# Editing a minibinder against a putative pre-16S rRNA nuclease

The target was a putative pre-16S rRNA nuclease from Cyanophyceae.

Target sequence: MSISLNYSATRDPLSALGLDVGNRRIGVAGSDRLGLLATGLGVIQRRSLSEDIAQVQEWIRRRQATVVVVGIPLLADGSVGSQARKVQRFVRALQVAVDLPIVTVNEYLSTAQAEWDLREAGIPAKAQKGLIDQQSAAVILQTWLDERRASLSEVPAWQSWGNKDYAGEV

Starting binder, the first template: MSEEEKLLEKFVKESNEFVEEVKRGRPSRRRALRISLIISYIDAAQEEGLSSEEFRKLYEKAKEELYERLAKAVSQ

Computed backbone of the complex, before any changes:
């Protein structure tokens, strides 16, 4: 039997900021301090790289973020397509601008999941437009939070955690 | 039941279930995302002035209680 996770025994301050970097908009999500729940916070309307980064820096300041989680839209086979390359360029520019860890996660299907969530909830079509981007960011961030929590479990290393390796996590 | 009342009821129900899942050490990703979506939707509607004051007070109290219960569940 695995030892139950005890959040209070392993708790470090956490404020994770999740980003869904699109062509015209950047969805923004944040975590609670315990890393349990990712919630959509808003949307950045893209203007220029420098202005976009400045807006992300403002979110980092407001949330006192300790890590930024960015979705990488890899193709279904895991390869890097043109959209992933665009996001990687944004990540490189952001990394130059901020003195924080930036972690990437595969966001394959995050938008589809967000669209499904909105339809399942019965949210009116007019409201869905503004929520898709920030819900996509919440999907990205929640994925990372769940994986982080699993890696922090008190399962001893000799019991093996299987194939759970997170690239870029700090 | 009004749409606001249905949504608050769903929020409370999902919150109760999520708290129990956290107590068991197995919070559900799907439930977390449903709660996240409900929060984002209600918060957006409130910023646009589309919620009654009565609903706003009930929702803010329920949201505050969720986070308090989550903190307690993690510390136990």
């Amino acid at each position: 039997m695995s030892i139950s996770l005890n959040y209070s025994a392993t708790r470090d301050p956490l404020s994770a900021l999740g980003l869904d970097v699109g062509n015209r908009r950047i969805g923004v999500a944040g975590s609670d301090r315990l890393g349990l729940l990712a919630t959509g916070l808003g949307v950045i309307q893209r203007r220029s790289l420098s202005e976009d980064i400045a807006q992300v820096q403002e979110w980092i300041r407001r949330r006192q973020a300790t890590v930024v989680v960015v979705g990488i839209p890899l193709l279904a086979d895991g390869s890097v397509g043109s959209q992933a390359r665009k996001v990687q360029r944004f990540v490189r520019a952001l990394q130059v601008a901020v003195d924080l860890p930036i972690v990437t996660v595969n966001e394959y299907l995050s938008t589809a999941q967000a669209e499904w969530d909105l339809r399942e909830a019965g949210i009116p079509a007019k409201a869905q437009k503004g929520l898709i981007d920030q819900q996509s960011a919440a999907v990205i961030l929640q994925t990372w939070l769940d994986e982080r929590r699993a890696s922090l479990s008190e399962v001893p290393a000799w019991q093996s955690w299987g194939n759970k390796d997170y690239a870029g996590e700090v | 039941m009004s749409e606001e009342e249905k949504l608050l009821e769903k929020f409370v129900k999902e919150s109760n279930e999520f708290v129990e899942e956290v107590k068991r050490g197995r919070p559900s990703r799907r439930r977390a995302l449903r709660i996240s979506l409900i929060i984002s939707y209600i918060d957006a509607a409130q910023e646009e002035g589309l919620s009654s004051e009565e609903f706003r007070k009930l929702y803010e109290k329920a949201k505050e209680e969720l986070y308090e219960r989550l903190a307690k569940a993690v510390s136990q």

All structures and binding effects described here came from computation, not measurement.

## Round 1: L37K and L66P

Binder L37, in helix 2, lay against target D117, L118, I123 and Q135, while binder L66, in helix 3, grazed the target's own L37. Calculations indicated that L37K with L66P strongly disfavored complex formation, and the template was kept.

The variant could not be placed reliably on the target. Lysine may have brought charge into a partly hydrophobic site, and proline, which lacks a backbone NH, may have disrupted helix 3. Either edit could have been responsible.

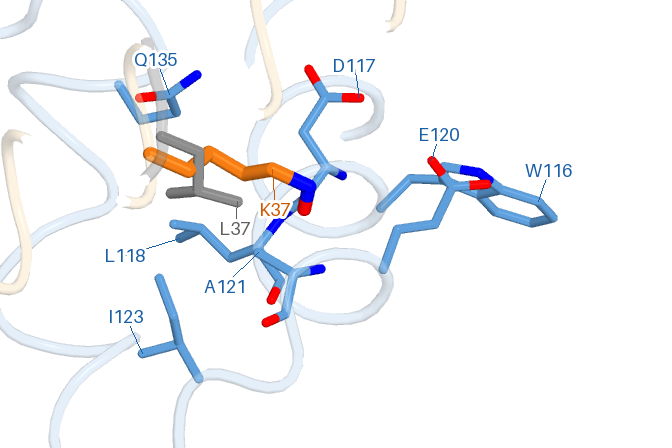
L37K beside target D117, L118, I123 and Q135, with the old side chain gray, the new one orange and target residues blue. Throughout, dashed lines are the polar contacts of just the one model drawn; some don't hold up in repeat predictions, and the text doesn't count them.

## Round 2: P27G and L37M

Binder P27, a loop residue resting on target R149, became glycine, and binder L37, against target D117, L118, I123 and Q135, became methionine. Predicted affinity decreased relative to the template, so neither edit was retained.

G27 made no lasting contact, M37 touched target L118, L131 and Q135, and binder V22 left target L36. Exchanging rigid proline for flexible glycine may have loosened the loop, although methionine's share could not be separated.

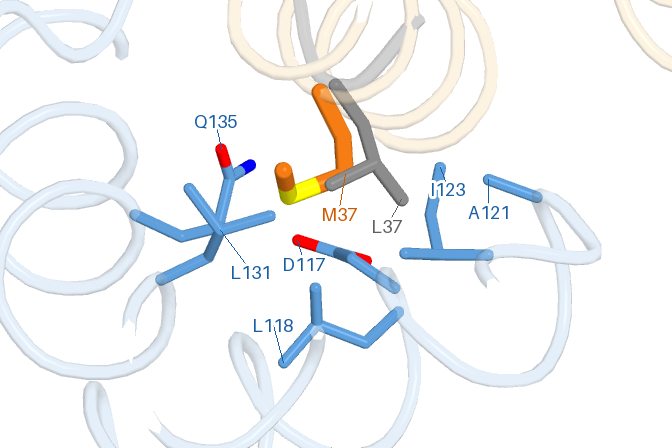
L37M among target D117, L118, I123, L131 and Q135.

## Round 3: Y41D and Y67F

Binder Y41, in helix 2, covered target I123, P124, A127 and L131, and binder Y67, in helix 3, met target D32 and L37. Benchmarked against the template, the Y41D and Y67F variant ranked far lower for predicted binding and was dropped.

F67 kept the tyrosine's partners, whereas D41 only brushed target I123 and L131. Binder V22, P27 and V74 also lost contacts, though binder R34 gained a salt bridge to target E120. The likelier culprit was Y41D, which put a short, charged side chain on a hydrophobic patch, but it was not tested alone.

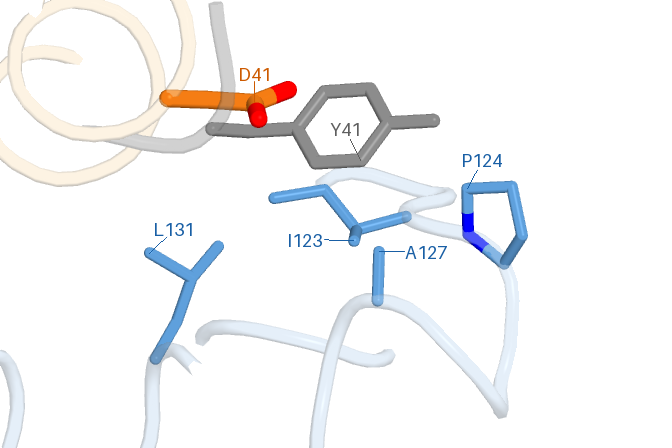
Y41D facing target I123, P124, A127 and L131.

## Round 4: R30E

R30E reversed the charge of a binder helix 2 residue that skimmed target E120. The variant's modelled association was about on par with the template's, and the template stayed.

E30 had no steady partner. Elsewhere, binder K10 gained a hydrogen bond to the target E120 backbone, and binder S36 and L37 reached target T39 and A121, respectively. Tolerance of a charge reversal suggested that position 30 contributed little.

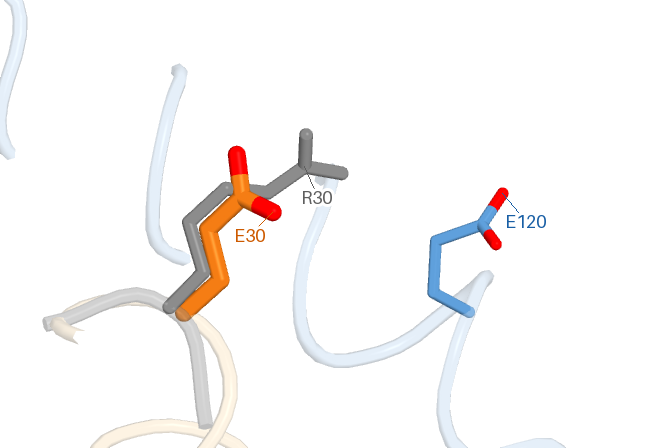
R30E near target E120.

## Round 5: F18Y and Y67L

Binder F18, in helix 1, lightly touched target L36, and binder Y67 leaned on target D32 and L37. The prediction for F18Y with Y67L was a probable impairment, and both were set aside.

Y18 merely grazed target L37, as L67 did target L36 and L37. Binder V22, P27 and I35 lost packing, while K10, R34 and L37 gained some. Leucine perhaps lacked the aromatic ring's reach, though F18Y could also have mattered.

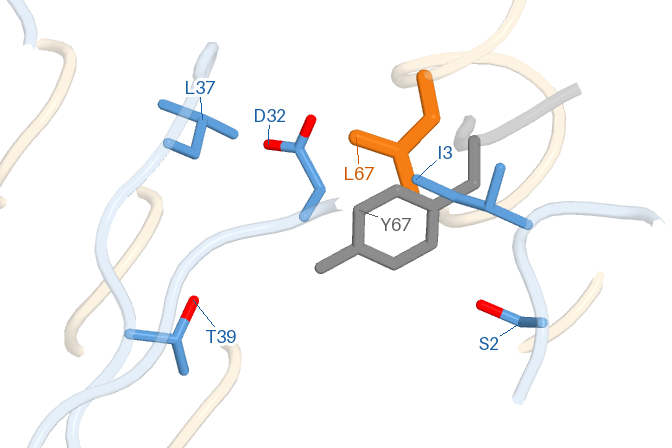
Y67L beside target D32, L37 and T39.

## Round 6: L33W

Binder L33, in helix 2, nestled against target V139 and Q142 and made a backbone hydrogen bond with target Q135. The L33W variant showed much poorer predicted binding and was discarded.

W33 kept V139 and Q142 and reached target Q113 and D117, but the hydrogen bond vanished and the binder shifted. Binder V22, P27 and I35 lost contacts, despite gains around target E120 and A121. The indole was probably too bulky: a residue can touch more of the target while unseating the rest of the interface.

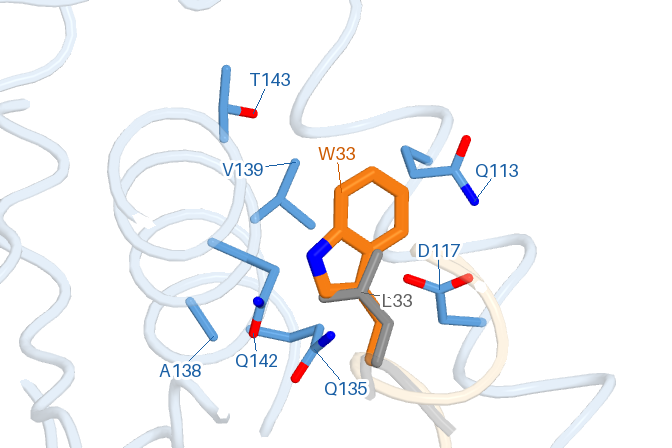
L33W among target Q113, D117, Q135, V139 and Q142.

## Round 7: S36R

Binder S36, in helix 2, hydrogen-bonded to the backbone of A38 in a target strand. Calculations indicated that S36R heavily disfavored the complex, so serine remained.

R36 lay on target L37 and T39 without that bond. The binder moved, and its V22, P27 and A32 lost their packing, although its R30 formed a salt bridge with target E120. The helix apparently ran close enough to the strand to suit serine but leave little room for arginine.

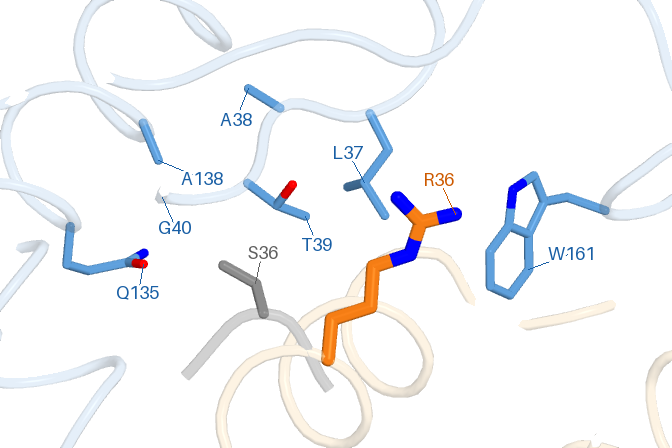
S36R beside target L37, A38, T39 and G40.

## Round 8: R29K and S40V

In binder helix 2, R29 hydrogen-bonded to target T143, and S40 to the backbone of target G40. Following R29K and S40V, predicted affinity increased over the template, and this variant became the new template.

K29 kept the bond to T143 and also packed against it, while V40 traded serine's bond for packing on G40. Binder K10 engaged target E120 and A121, and binder L33 reached target A138, though binder I35, I39 and Y41 lost some contact. Valine's compact nonpolar surface may have fitted better here, but this pairing could not assign credit.

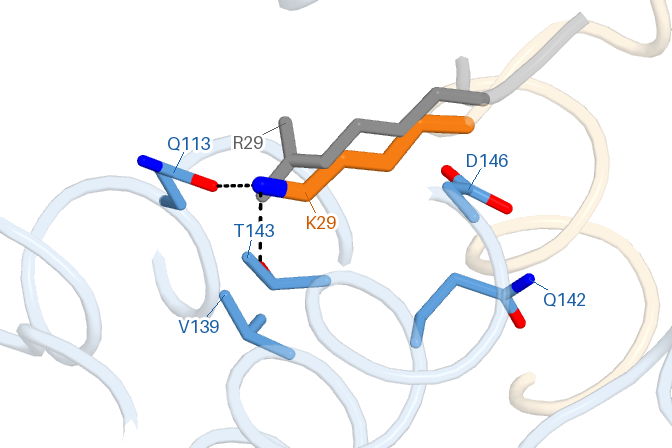
R29K near target Q142, T143 and D146.

## Round 9: A32W

A32W enlarged a binder helix 2 residue that sat against target Q142. Compared with the new template, the variant ranked far lower for computed binding and was not kept.

W32 instead met target L37 and W161 and hydrogen-bonded to the target A38 backbone. Binder S36 lost its own bond to A38, and binder Y67 and L70 came off target L37 and L36. Despite gains elsewhere along helix 2, the large ring seemed to displace useful interactions.

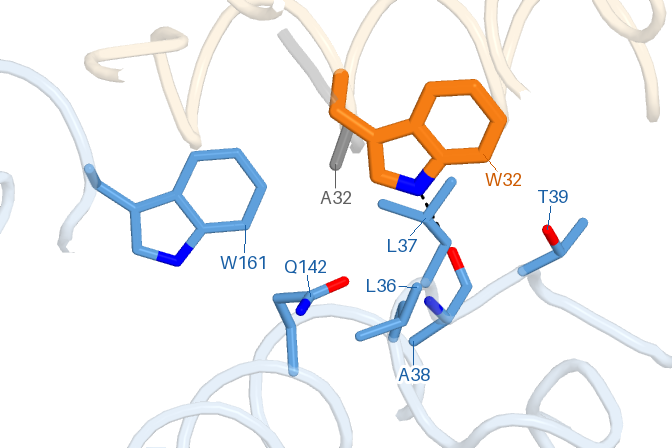
A32W among target L37, A38, Q142 and W161.

## Round 10: K10A

Binder K10, in helix 1, hydrogen-bonded to the target E120 backbone and rested on target A121. With K10A, modelled association was disfavored relative to the template, which kept its lysine.

A10 made no persistent contact, and binder R34 and I38 also lost their packing in this region. Lysine's length and terminal amine probably helped hold this edge of the interface together.

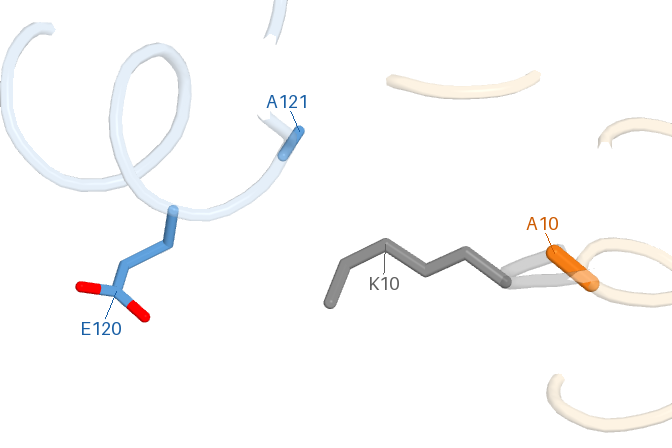
K10A opposite target E120 and A121.

## Round 11: L70K and A71F

In binder helix 3, L70 lay on target L36, and A71 brushed target L34. L70K with A71F was computed to be a probable impairment, leaving the template unchanged.

K70 found no steady partner, whereas F71 spread over target D32, L36 and L37. Binder I35 regained packing, but F18, R34 and I38 lost some. Replacing leucine with a charge beside a hydrophobic loop was a plausible cause, as was crowding by phenylalanine.

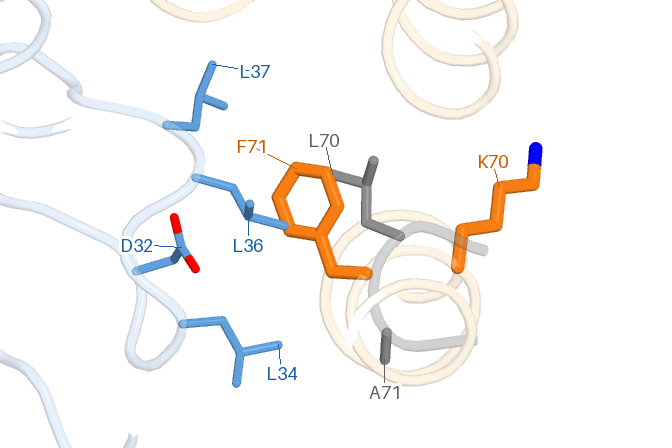
L70K and A71F beside target D32, L34, L36 and L37.

## Round 12: K29E and L37F

Binder K29 hydrogen-bonded to and leaned on target T143, while binder L37 contacted target D117, L118, I123 and Q135. The K29E and L37F variant showed far poorer predicted binding and was dropped.

E29 still bonded to T143 but placed its negative charge near target D146. F37 lost D117 while keeping leucine's other partners, and binder I38 left target A121. Charge repulsion, excess bulk at position 37, or both could have explained the decline.

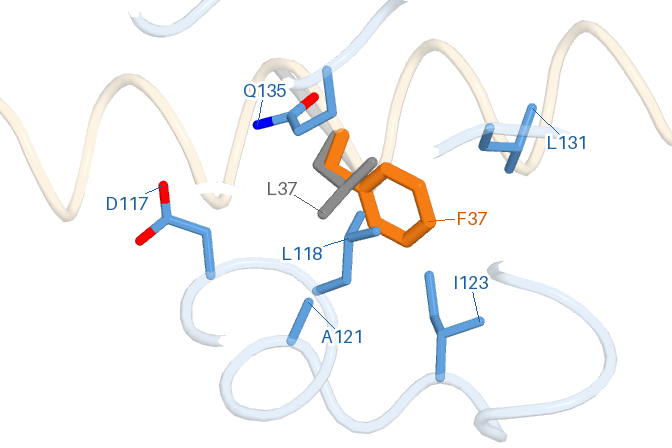
L37F among target D117, L118, I123 and Q135.

## Round 13: E3W

Binder E3, early in helix 1, made only glancing contact with target P124. Calculations indicated that E3W disfavored complex formation, and glutamate stayed.

W3 did not settle on the target, and binder R34 lost contact with target A121. These small changes did not clearly explain the result.

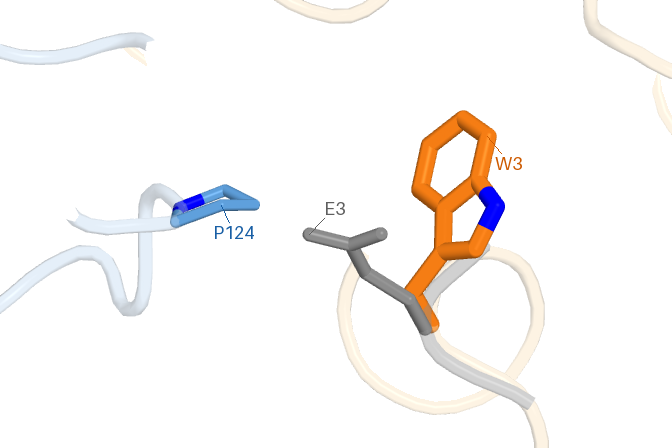
E3W near target P124.

## Round 14: L66Q

Binder L66, in helix 3, only just reached target L37. Following L66Q, expected affinity fell below the template's, so the edit was not retained.

Q66 had no stable target contact, and its neighbor Y67 came away from target L37. Leucine may have supported helix 3 and positioned Y67, a role that polar glutamine, like the earlier proline, would fill poorly.

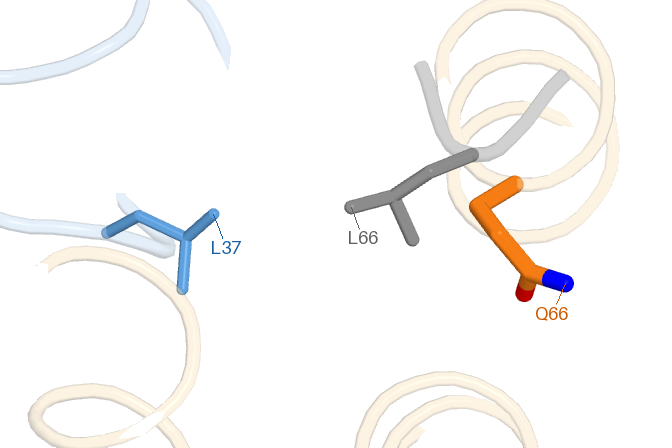
L66Q near target L37.

## Round 15: R34Y and I35L

In binder helix 2, R34 lay along target E120 and A121, and I35 skimmed target L37. Against the template, the R34Y and I35L variant ranked lower for predicted binding and was set aside.

L35 sat more firmly on target L37, but Y34 kept only A121, and binder K10 and I38 lost their contacts in that region. The rigid ring may have disturbed the same edge as K10A did, although neither edit was isolated.

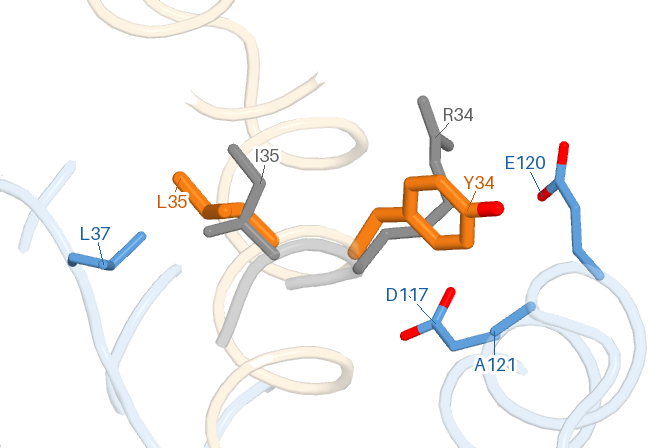
R34Y and I35L with target L37, D117, E120 and A121.

## Round 16: L37A

L37A shortened the binder side chain that lay against target D117, L118, I123 and Q135. The variant's computed association was favored over the template's, and it became the new template.

A37 still touched D117 and L118 and made a backbone hydrogen bond with Q135. Binder L33 recovered its own bond with Q135, and binder I35 and I39 settled back onto target L37 and T39, while binder F18 and R34 lost some packing. Alanine probably let helix 2 seat more snugly. That reading also fitted the poorer variants carrying lysine, methionine or phenylalanine here, though each included another edit.

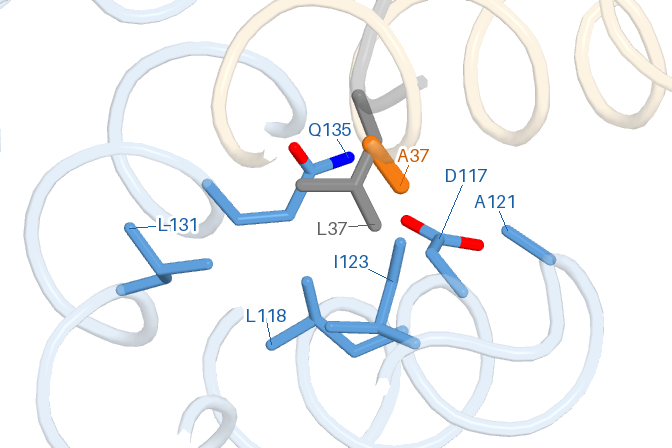
L37A among target D117, L118, I123 and Q135.

## Round 17: K29R

Binder K29 hydrogen-bonded to target T143 and lay against both T143 and D146. The prediction for K29R, which restored the starting residue, was a probable wash, and lysine was kept.

R29 preserved the hydrogen bond and formed a salt bridge with D146, while binder F18 and L33 gained contacts. Either positive side chain seemed adequate, which hinted that S40V had driven the gain in round 8, although the template had changed since then.

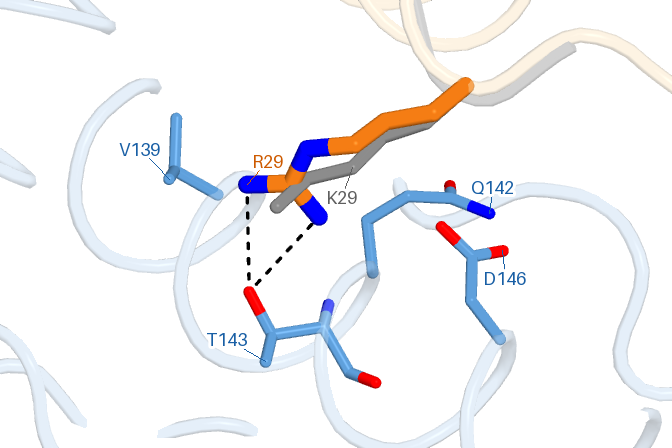
K29R beside target V139, Q142, T143 and D146.

## The resulting design

The best design carried R29K, L37A and S40V. It ranked far above the start for predicted binding, and its interface was modelled with confidence.

Final sequence: MSEEEKLLEKFVKESNEFVEEVKRGRPSKRRALRISAIIVYIDAAQEEGLSSEEFRKLYEKAKEELYERLAKAVSQ

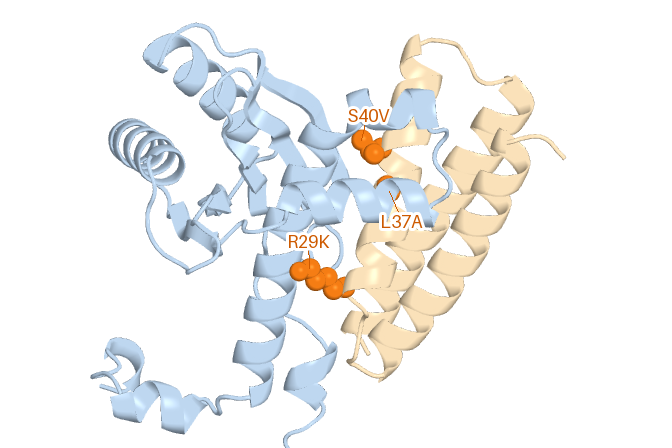
The whole final complex, with the target pale blue, the binder pale orange and the side chains changed by R29K, L37A and S40V as orange spheres.

## What this target wants from a binder

The predictions favored a closely seated helix 2 with compact side chains facing the target: alanine at 32 and 37, serine at 36 to bond with the target A38 backbone, leucine at 33 against target V139 and Q142, and probably valine at 40. Longer side chains suited the flanks, with binder Y41 covering the hydrophobic patch around target I123, and lysine or arginine at 29 facing target T143 and D146.

Support came from binder K10 and R34 near target E120, and from binder V22, Y67, L70 and V74 on the target's leucine-rich loop, apparently backed by binder L66. Binder position 30 tolerated either charge.

The predictions argued most clearly against bulk at binder positions 32, 33 and 36, and also against shortening K10, making L66 polar or placing tryptophan at 3. Paired edits suggested, less certainly, avoiding negative charge at 29 or 41, large residues at 37, glycine at 27 and lysine at 70.